The surface this nanobody covers on dodecin, a small flavin-binding protein from Natrialbaceae, consists of one face of a helix, the loop that follows it and an exposed strand edge. It mixes charged side chains with hydrophobic ones.

Target sequence: MTAVKVIRVMGTSEESWEDAAREAFLEASQTVDDISGINVERWTADVEDDEIVQYKATTEIAFPVEY

Starting nanobody: QVQLQESGGGLVQAGGSLRLSCAASGNTIRYYRIGWYRQAPGKERELVASISPGGRTKYADSVKGRFTISRDNAKNTVYLQMNSLKPEDTAVYYCAANKLELDSSNRLHYGDKAYWGQGTQVTVSS

The two are predicted to dock like this:
């Protein structure tokens, strides 16, 4: 039976919420092998002068831990 | 959608090297997993190597240590460096791309539909 570790990573994008989620995956993949799942927990944005200037996705990223 | 064009194939002597290029247009490859596949006459298409958006690589056992996949997002291109080529490496080589996509359950996964190039022939003579 394999345990699964979950970390939380926020991705950001000036283009879209989908790209923000994709950025979270890219960031996690820098240090985590074998990502088995990624869920978007929360969508947020920074707003300036009535415009969205930053899209944000808070993600939970799962990967197996071998013992 | 992304369009892929392979190049760099040709005829080479056993033990030689070739570098294949998979040039993409219509979209950036930043969020795509790119794979190289090959199909020899009378055989099924098989995965040779893949590279994730984050740069993680996988290789078929038959090519480990001889082939290296890499990506250059600035040039929107993926490469396959093939060293120590053998006659059994003779095949048409294809690149294929799958985009990271969000599903209705807020999970990120590679899309089921791959975008394929037209292929480039590699022939290794003994």
């Amino acid at each position: 039976m394999t345990a699964v570790k979950v970390i939380r990573v926020m991705g950001t994008s000036e283009e879209s919420w989908e790209d923000a989620a994709r950025e979270a995956f890219l960031e996690a993949s820098q240090t985590v092998d074998d990502i088995s799942g990624i869920n978007v927990e929360r969508w947020t944005a920074d707003v300036e002068d009535d415009e969205i200037v930053q899209y944000k996705a808070t993600t939970e990223i799962a990967f197996p831990v071998e013992y | 959608q992304v369009q892929l064009q392979e190049s760099g194939g040709g005829l080479v002597q056993a033990g030689g090297s070739l570098r294949l290029s998979c040039a993409a247009s219509g979209n950036t490859i930043r969020y795509y997993r790119i794979g190289w596949y090959r199909q020899a006459p009378g055989k099924e298409r098989e995965l040779v190597a893949s590279i994730s958006p984050g740069g993680r690589t996988k290789y078929a056992d038959s090519v480990k240590g001889r082939f290296t996949i890499s990506r250059d997002n600035a040039k929107n291109t993926v490469y396959l460096q093939m060293n120590s080529l053998k006659p059994e490496d003779t095949a048409v080589y294809y690149c294929a791309a799958n985009k990271l996509e969000l599903d209705s359950s807020n999970r990120l996964h590679y899309g089921d539909k791959a975008y394929w190039g037209q292929g480039t022939q590699v022939t290794v003579s003994s």

Numbering runs sequentially along each chain, with no antibody scheme. Every structure and outcome here is computed rather than measured. All mutations are in the binder's loops (CDR1, CDR2 and CDR3). Each mutant is built on and compared with the current lead, initially the starting nanobody, and is discarded unless it takes over that role.

## Tyr31Ser and Gly54Tyr

Q: CDR1's Tyr31 lies against the target's Asp19, Arg22, Glu23 and Leu26, hydrogen bonding to Glu23. CDR2's Gly54 grazes target Ser29. Would Tyr31Ser with Gly54Tyr make a poorer predicted binder?

A: Yes, much poorer, with no reliable pose. Losing a broad ring could hurt, as could adding one where glycine sat, and the pair cannot be separated.

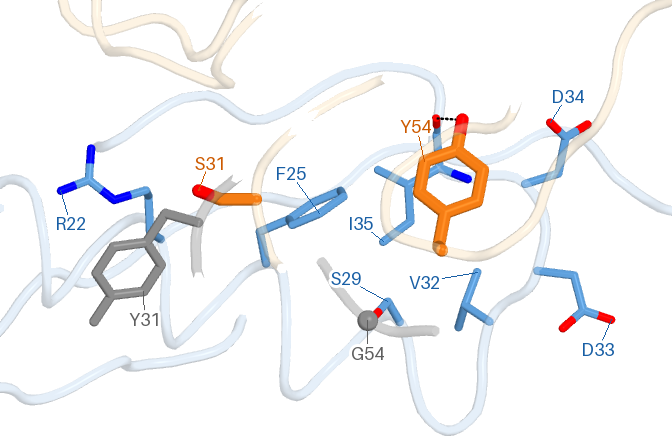
Tyr31Ser and Gly54Tyr with target Arg22, Phe25 and Ser29; close-ups show old side chains gray, new ones orange and target residues blue. Dashes in these pictures mark polar contacts in a single prediction; the description keeps to bonds found in a majority of the models.

## Arg107Met

Q: CDR3's Arg107 skims the target from Ser36 to Asn39. In which direction does Arg107Met push predicted binding?

A: It stays about put. Methionine settles against target Gly37, Ile38 and Asn39, and binder Lys58 gains a salt bridge to target Asp34. Arginine's charge seems dispensable here.

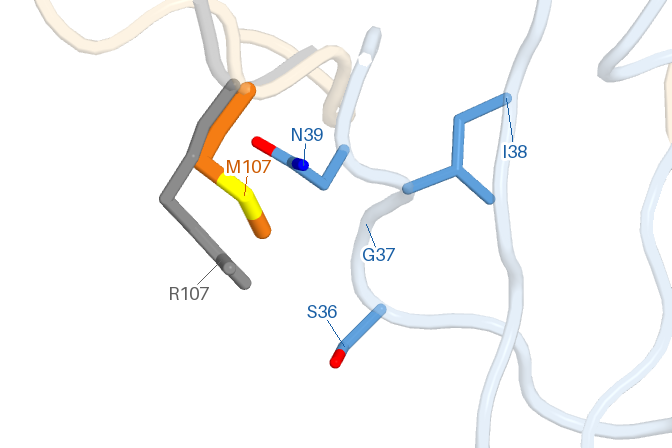
Arg107Met beside target Gly37, Ile38 and Asn39.

## Pro53Asp and Lys99Trp

Q: CDR2's Pro53 rests on the target's Phe25 and Leu26, while CDR3's Lys99 sits near the similarly charged target Arg22. What would you anticipate from Pro53Asp with Lys99Trp?

A: Essentially no predicted change. Asp53 keeps Phe25, loses Leu26 and hydrogen bonds to target Ser29. Trp99 replaces a repulsion with packing on Arg22, but binder Tyr31 leaves Leu26. Gains and losses may cancel.

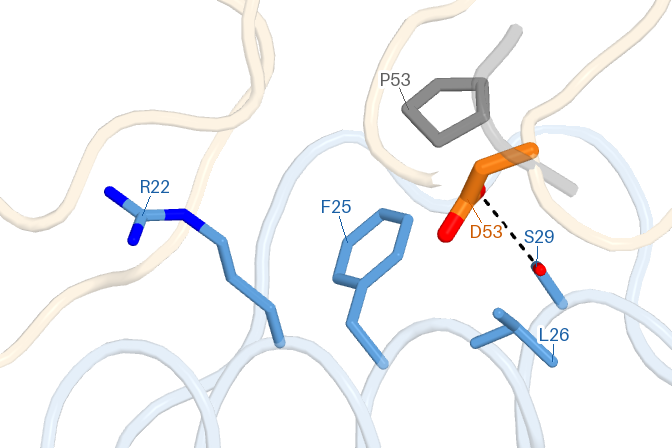
Pro53Asp with target Phe25, Leu26 and Ser29.

## Tyr31His

Q: Tyr31 spans the target helix from Asp19 to Leu26. Is it true that Tyr31His leaves predicted binding unaffected?

A: No, it drops. Histidine still touches target Asp19 and Arg22 and hydrogen bonds to Glu23, but no longer packs against Glu23 or Leu26. The smaller, more polar ring probably covers too little helix.

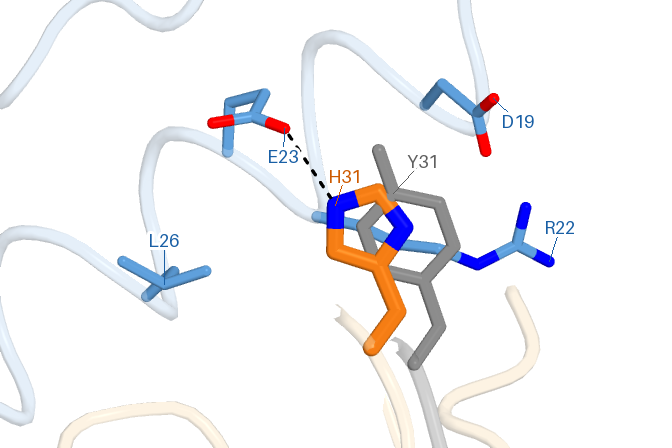
Tyr31His with target Asp19, Arg22, Glu23 and Leu26.

## Leu100Tyr and Leu102Ala

Q: In CDR3, Leu100 nestles against the target's Arg22 and Phe25, its backbone hydrogen bonding to Arg22, and Leu102 leans on target Trp43. Do Leu100Tyr and Leu102Ala leave predicted affinity intact?

A: No, it falls sharply, and the complex cannot be placed with confidence. Tyrosine may crowd the helix, alanine may fall short of Trp43, or both.

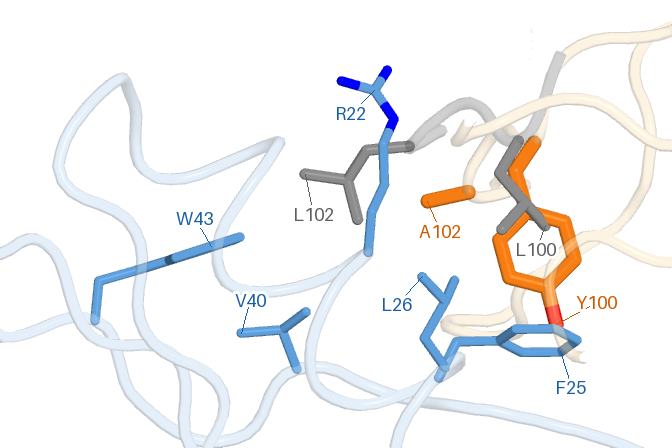
Leu100Tyr and Leu102Ala laid onto the earlier design's pose, with target Arg22, Phe25 and Trp43.

## Tyr31Leu and Asn106Ser

Q: Tyr31 covers the target helix, and CDR3's Asn106 pairs backbone to backbone with target Val40. Do Tyr31Leu and Asn106Ser improve or worsen predicted binding?

A: They worsen it and leave the pose uncertain. Serine can in principle keep a backbone bond, so suspicion leans toward losing tyrosine's ring and hydroxyl, though neither mutation is isolated.

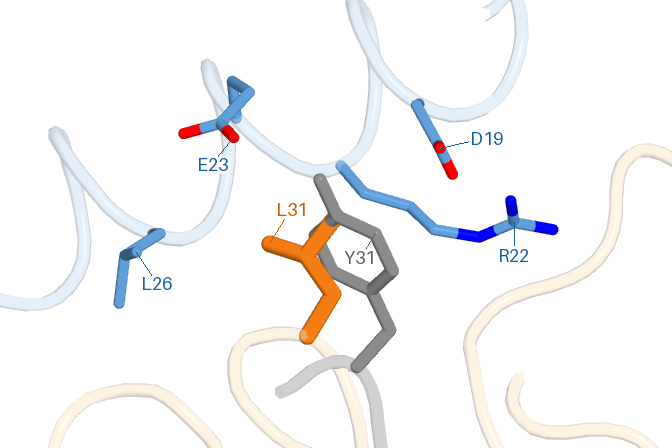
Tyr31Leu with target Asp19, Arg22, Glu23 and Leu26.

## Gly54Asn and Leu100Arg

Q: Gly54 brushes the target's Ser29, and Leu100 sits against its Arg22 and Phe25. Suppose Gly54Asn and Leu100Arg were present. Would predicted binding be poorer?

A: Yes, and no dependable pose emerges. Arginine would bring positive charge next to Arg22 and remove a hydrophobic partner for Phe25, though Asn54 may share the blame.

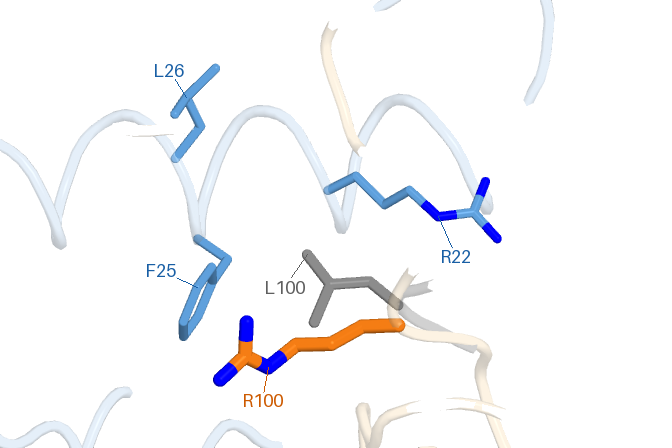
Leu100Arg with target Arg22, Phe25 and Leu26.

## Arg56Ser and Tyr110Arg

Q: CDR2's Arg56 forms a salt bridge with the target's Asp33 and hydrogen bonds to the backbone of its Ser29 and Gln30. CDR3's Tyr110 grazes target Phe25. Which way do Arg56Ser and Tyr110Arg push predicted binding?

A: Upward, making this the current lead. Ser56 hydrogen bonds to target Asp34, while Arg110 only skims target Ser36. Binder Lys99, Asn106 and Arg107 gain packing on target Arg22, Trp43 and Gly37 respectively, though Pro53 leaves target Leu26. Perhaps the nanobody reseats in a way that outweighs the lost salt bridge.

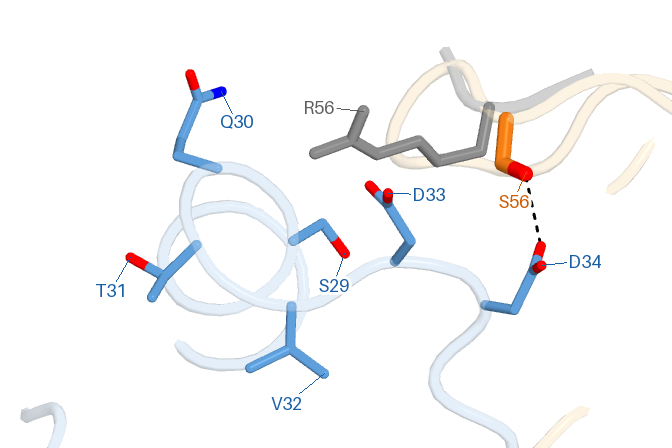
Arg56Ser with target Ser29, Gln30, Asp33 and Asp34.

## Ser56Asn and Leu102Ile

Q: Ser56 hydrogen bonds to the target's Asp34, and Leu102 touches its Trp43. What would you expect from Ser56Asn with Leu102Ile?

A: A predicted decline. Ile102 keeps Trp43, but Asn56 merely brushes target Asp33 and Asp34, and binder Asn106 slips off Trp43. Either lost contact could contribute.

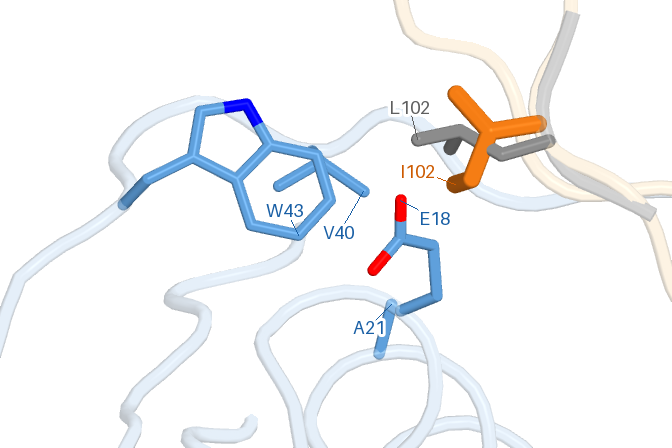
Leu102Ile with target Val40 and Trp43.

## Tyr31Phe and Leu100Ile

Q: Tyr31 hydrogen bonds to the target's Glu23, and Leu100 contacts its Arg22 and Phe25. Would Tyr31Phe with Leu100Ile leave predicted binding unaffected?

A: No, it drops steeply, with no trustworthy pose. Both mutations look conservative, yet one removes a hydroxyl and the other moves a branch toward the backbone. Either might disturb the fit.

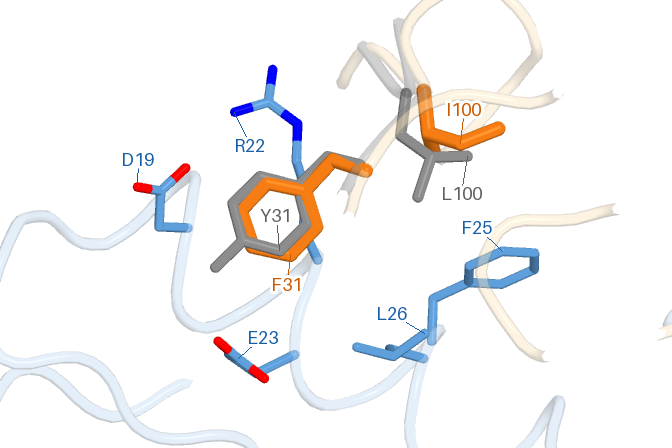
Tyr31Phe and Leu100Ile with target Arg22, Glu23 and Phe25.

## Leu102Ile and Arg107Tyr

Q: Leu102 meets the target's Trp43, while Arg107 now lies on its Gly37 and hydrogen bonds to its Asn39. Do Leu102Ile and Arg107Tyr leave predicted affinity intact?

A: It actually increases, and both mutations enter the current lead. Ile102 touches target Val40 as well as Trp43, and Tyr107 lies along target Gly37, Ile38 and Asn39. A flat ring plausibly suits the backbone that glycine leaves exposed, but the credit cannot be divided.

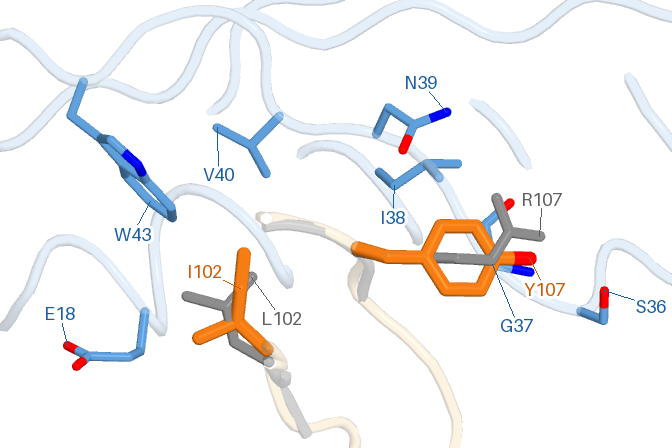
Leu102Ile and Arg107Tyr with target Gly37, Ile38, Asn39, Val40 and Trp43.

## Pro53Lys

Q: Pro53 rests on the target's Phe25. Does Pro53Lys improve or worsen predicted binding?

A: It worsens it greatly, leaving no convincing pose. Aspartate was tolerated here alongside Trp99, so lysine's length or positive charge is a likelier problem than losing proline itself.

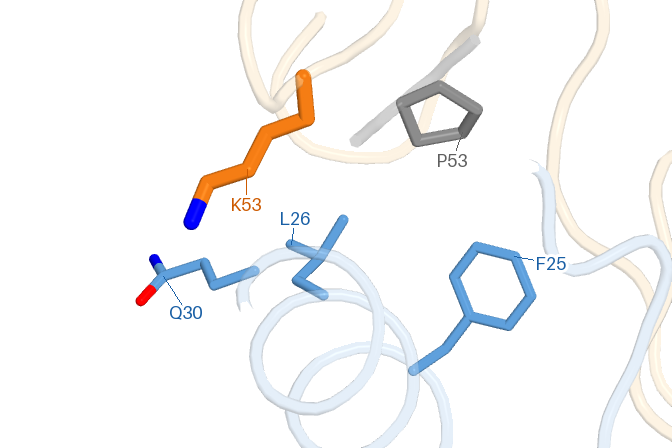
Pro53Lys with target Phe25, Leu26 and Gln30.

## Arg110Tyr

Q: Arg110 makes only glancing contact with the target's Ser36. Suppose Arg110Tyr restored the original residue. Would the nanobody become a poorer predicted binder?

A: No, a better one, and the new current lead. Tyrosine lightly touches target Phe25, Ile35 and Ser36, and binder Asn106 gains a hydrogen bond to target Trp43. However, Ser56 loses its hydrogen bond, Lys99 its packing on target Arg22, and Ile102 its contact with target Val40, so contacts explain the gain poorly. The reversal hints that Arg56Ser drove the earlier paired improvement.

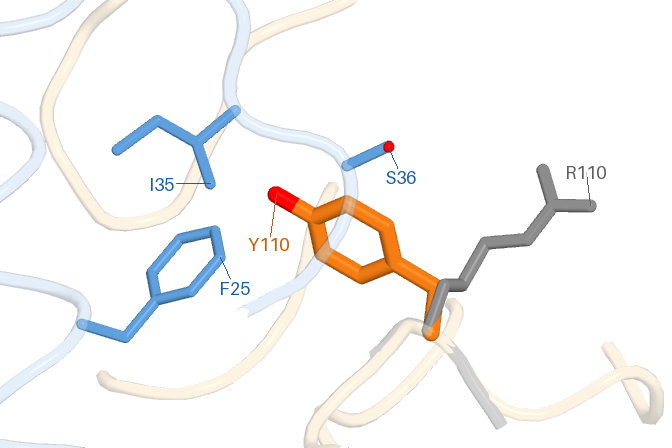
Arg110Tyr with target Phe25, Ile35 and Ser36.

## Gly54Arg and Leu100Phe

Q: Gly54 just reaches the target's Ser29, and Leu100 fits against its Arg22 and Phe25. Where do Gly54Arg and Leu100Phe push predicted binding?

A: Far downward, with the pose unresolved. Phenylalanine keeps leucine's hydrophobic character, but both mutations add bulk, and either site may lack room.

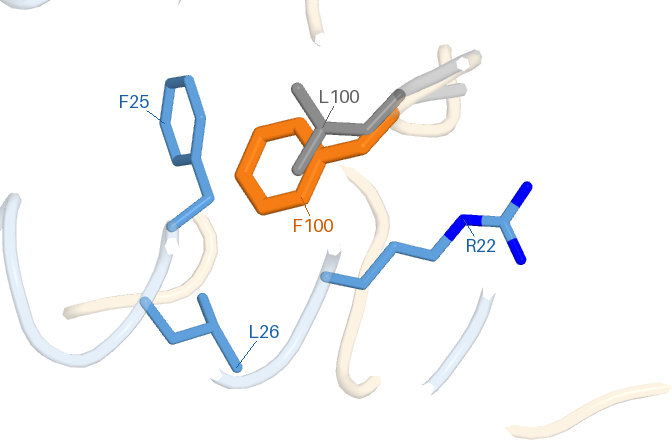
Leu100Phe with target Arg22, Phe25 and Leu26.

## Glu101Asp and Ile102Val

Q: CDR3's Glu101 forms a salt bridge with the target's Arg22, and Ile102 touches its Trp43. If you shortened both with Glu101Asp and Ile102Val, what would you anticipate?

A: About the same predicted binding. Both interactions survive, although binder Leu100 stops packing against Arg22. These positions seem to accept shorter side chains of the same chemistry.

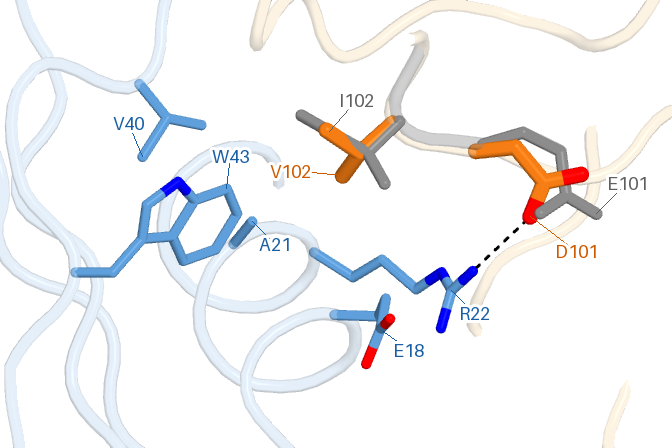
Glu101Asp and Ile102Val with target Arg22 and Trp43.

## Lys99Arg and Ser105Leu

Q: Lys99 holds a positive charge near the target's Arg22, and CDR3's Ser105 grazes its Asn39. Is predicted binding unaffected by Lys99Arg with Ser105Leu?

A: No, it drops heavily. Arg99 presses its like charge against Arg22, and Leu105 finds no stable partner. Despite some new packing elsewhere, binder Asn106 loses target Trp43 and binder Lys58 loses its salt bridge to target Asp34. Either mutation may have shifted CDR3.

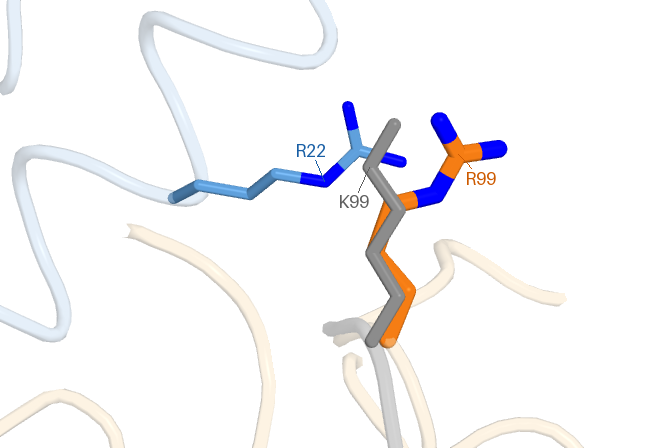
Lys99Arg beside target Arg22.

## Leu100Ile

Q: Leu100 lies against the target's Arg22 and Phe25, with a backbone hydrogen bond to Arg22. Does Leu100Ile alone leave predicted affinity intact?

A: No, it falls a long way, even though isoleucine keeps those contacts. CDR2 gains hydrogen bonds, but binder Pro53, Tyr107 and Leu108 lose packing on target Phe25, Asn39 and Arg22 respectively. Branching next to the backbone may nudge the whole interface out of place. This mutation could also account for the earlier loss with Tyr31Phe.

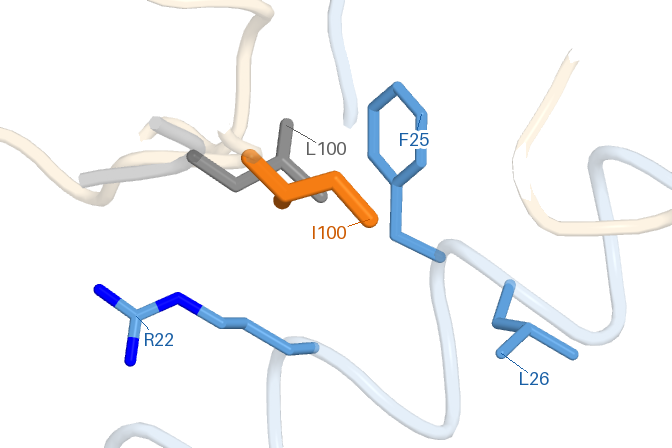
Leu100Ile with target Arg22, Phe25 and Leu26.

## Pro53Asp and Leu108Phe

Q: Pro53 touches the target's Phe25. CDR3's Leu108 tucks among target Ala21, Arg22, Phe25 and Ile38, and pairs with Ile38's backbone. Do Pro53Asp and Leu108Phe improve or worsen predicted binding?

A: They worsen it severely, and no reliable pose remains. Since Asp53 was tolerated in another background, an oversized ring between helix and strand is the likelier cause, though unproven.

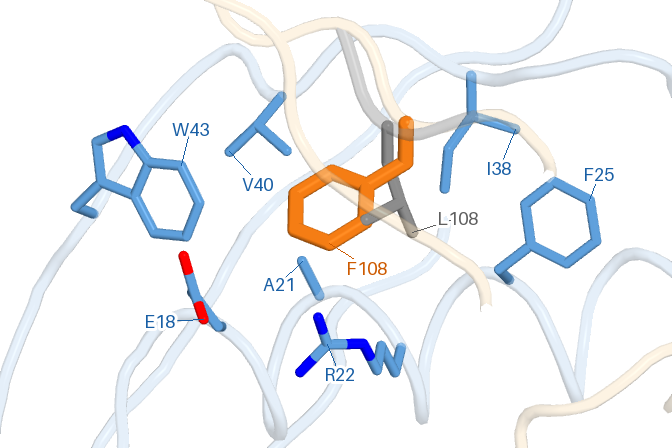
Leu108Phe with target Ala21, Arg22, Phe25 and Ile38.

## What this target wants

The best design carries Arg56Ser, Leu102Ile and Arg107Tyr. It has a confidently modelled interface and is predicted to bind far better than the start.

Final nanobody: QVQLQESGGGLVQAGGSLRLSCAASGNTIRYYRIGWYRQAPGKERELVASISPGGSTKYADSVKGRFTISRDNAKNTVYLQMNSLKPEDTAVYYCAANKLEIDSSNYLHYGDKAYWGQGTQVTVSS

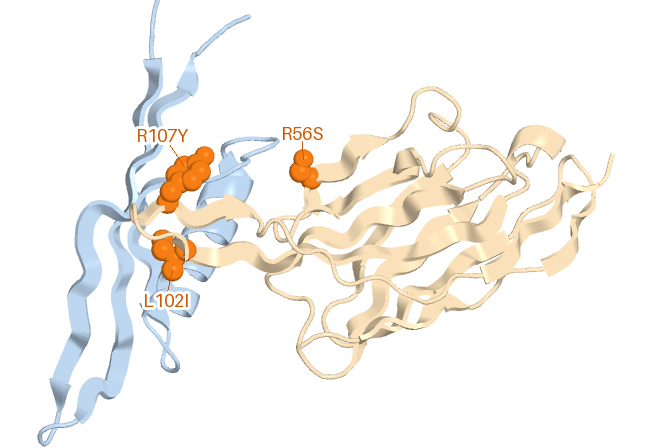
The final complex, with the target pale blue, the binder pale orange and side chains that differ from the start as orange spheres.

On the helix, the predictions favor tyrosine at binder position 31 and leucines at 100 and 108, covering target Arg22 and Phe25 between them. The evidence is firmest for Tyr31 and Leu100, which were each mutated alone. Along the strand, they favor backbone pairing from binder Asn106 and Leu108 to target Val40 and Ile38, a tyrosine at 107, and a branched hydrophobic side chain at 102 against target Trp43.

Around this core, the model pairs binder Arg30 with target Glu23, Lys58 with Asp34, and an acid at 101 with Arg22. Tyrosine is preferred to arginine at binder position 110, and the best design keeps a small serine at 56.

The predictions argue against lysine at binder position 53, histidine at 31 and even isoleucine at 100. More tentatively, from paired mutations, they discourage replacing Gly54, enlarging Leu108 or pressing positive charge against the target's Arg22.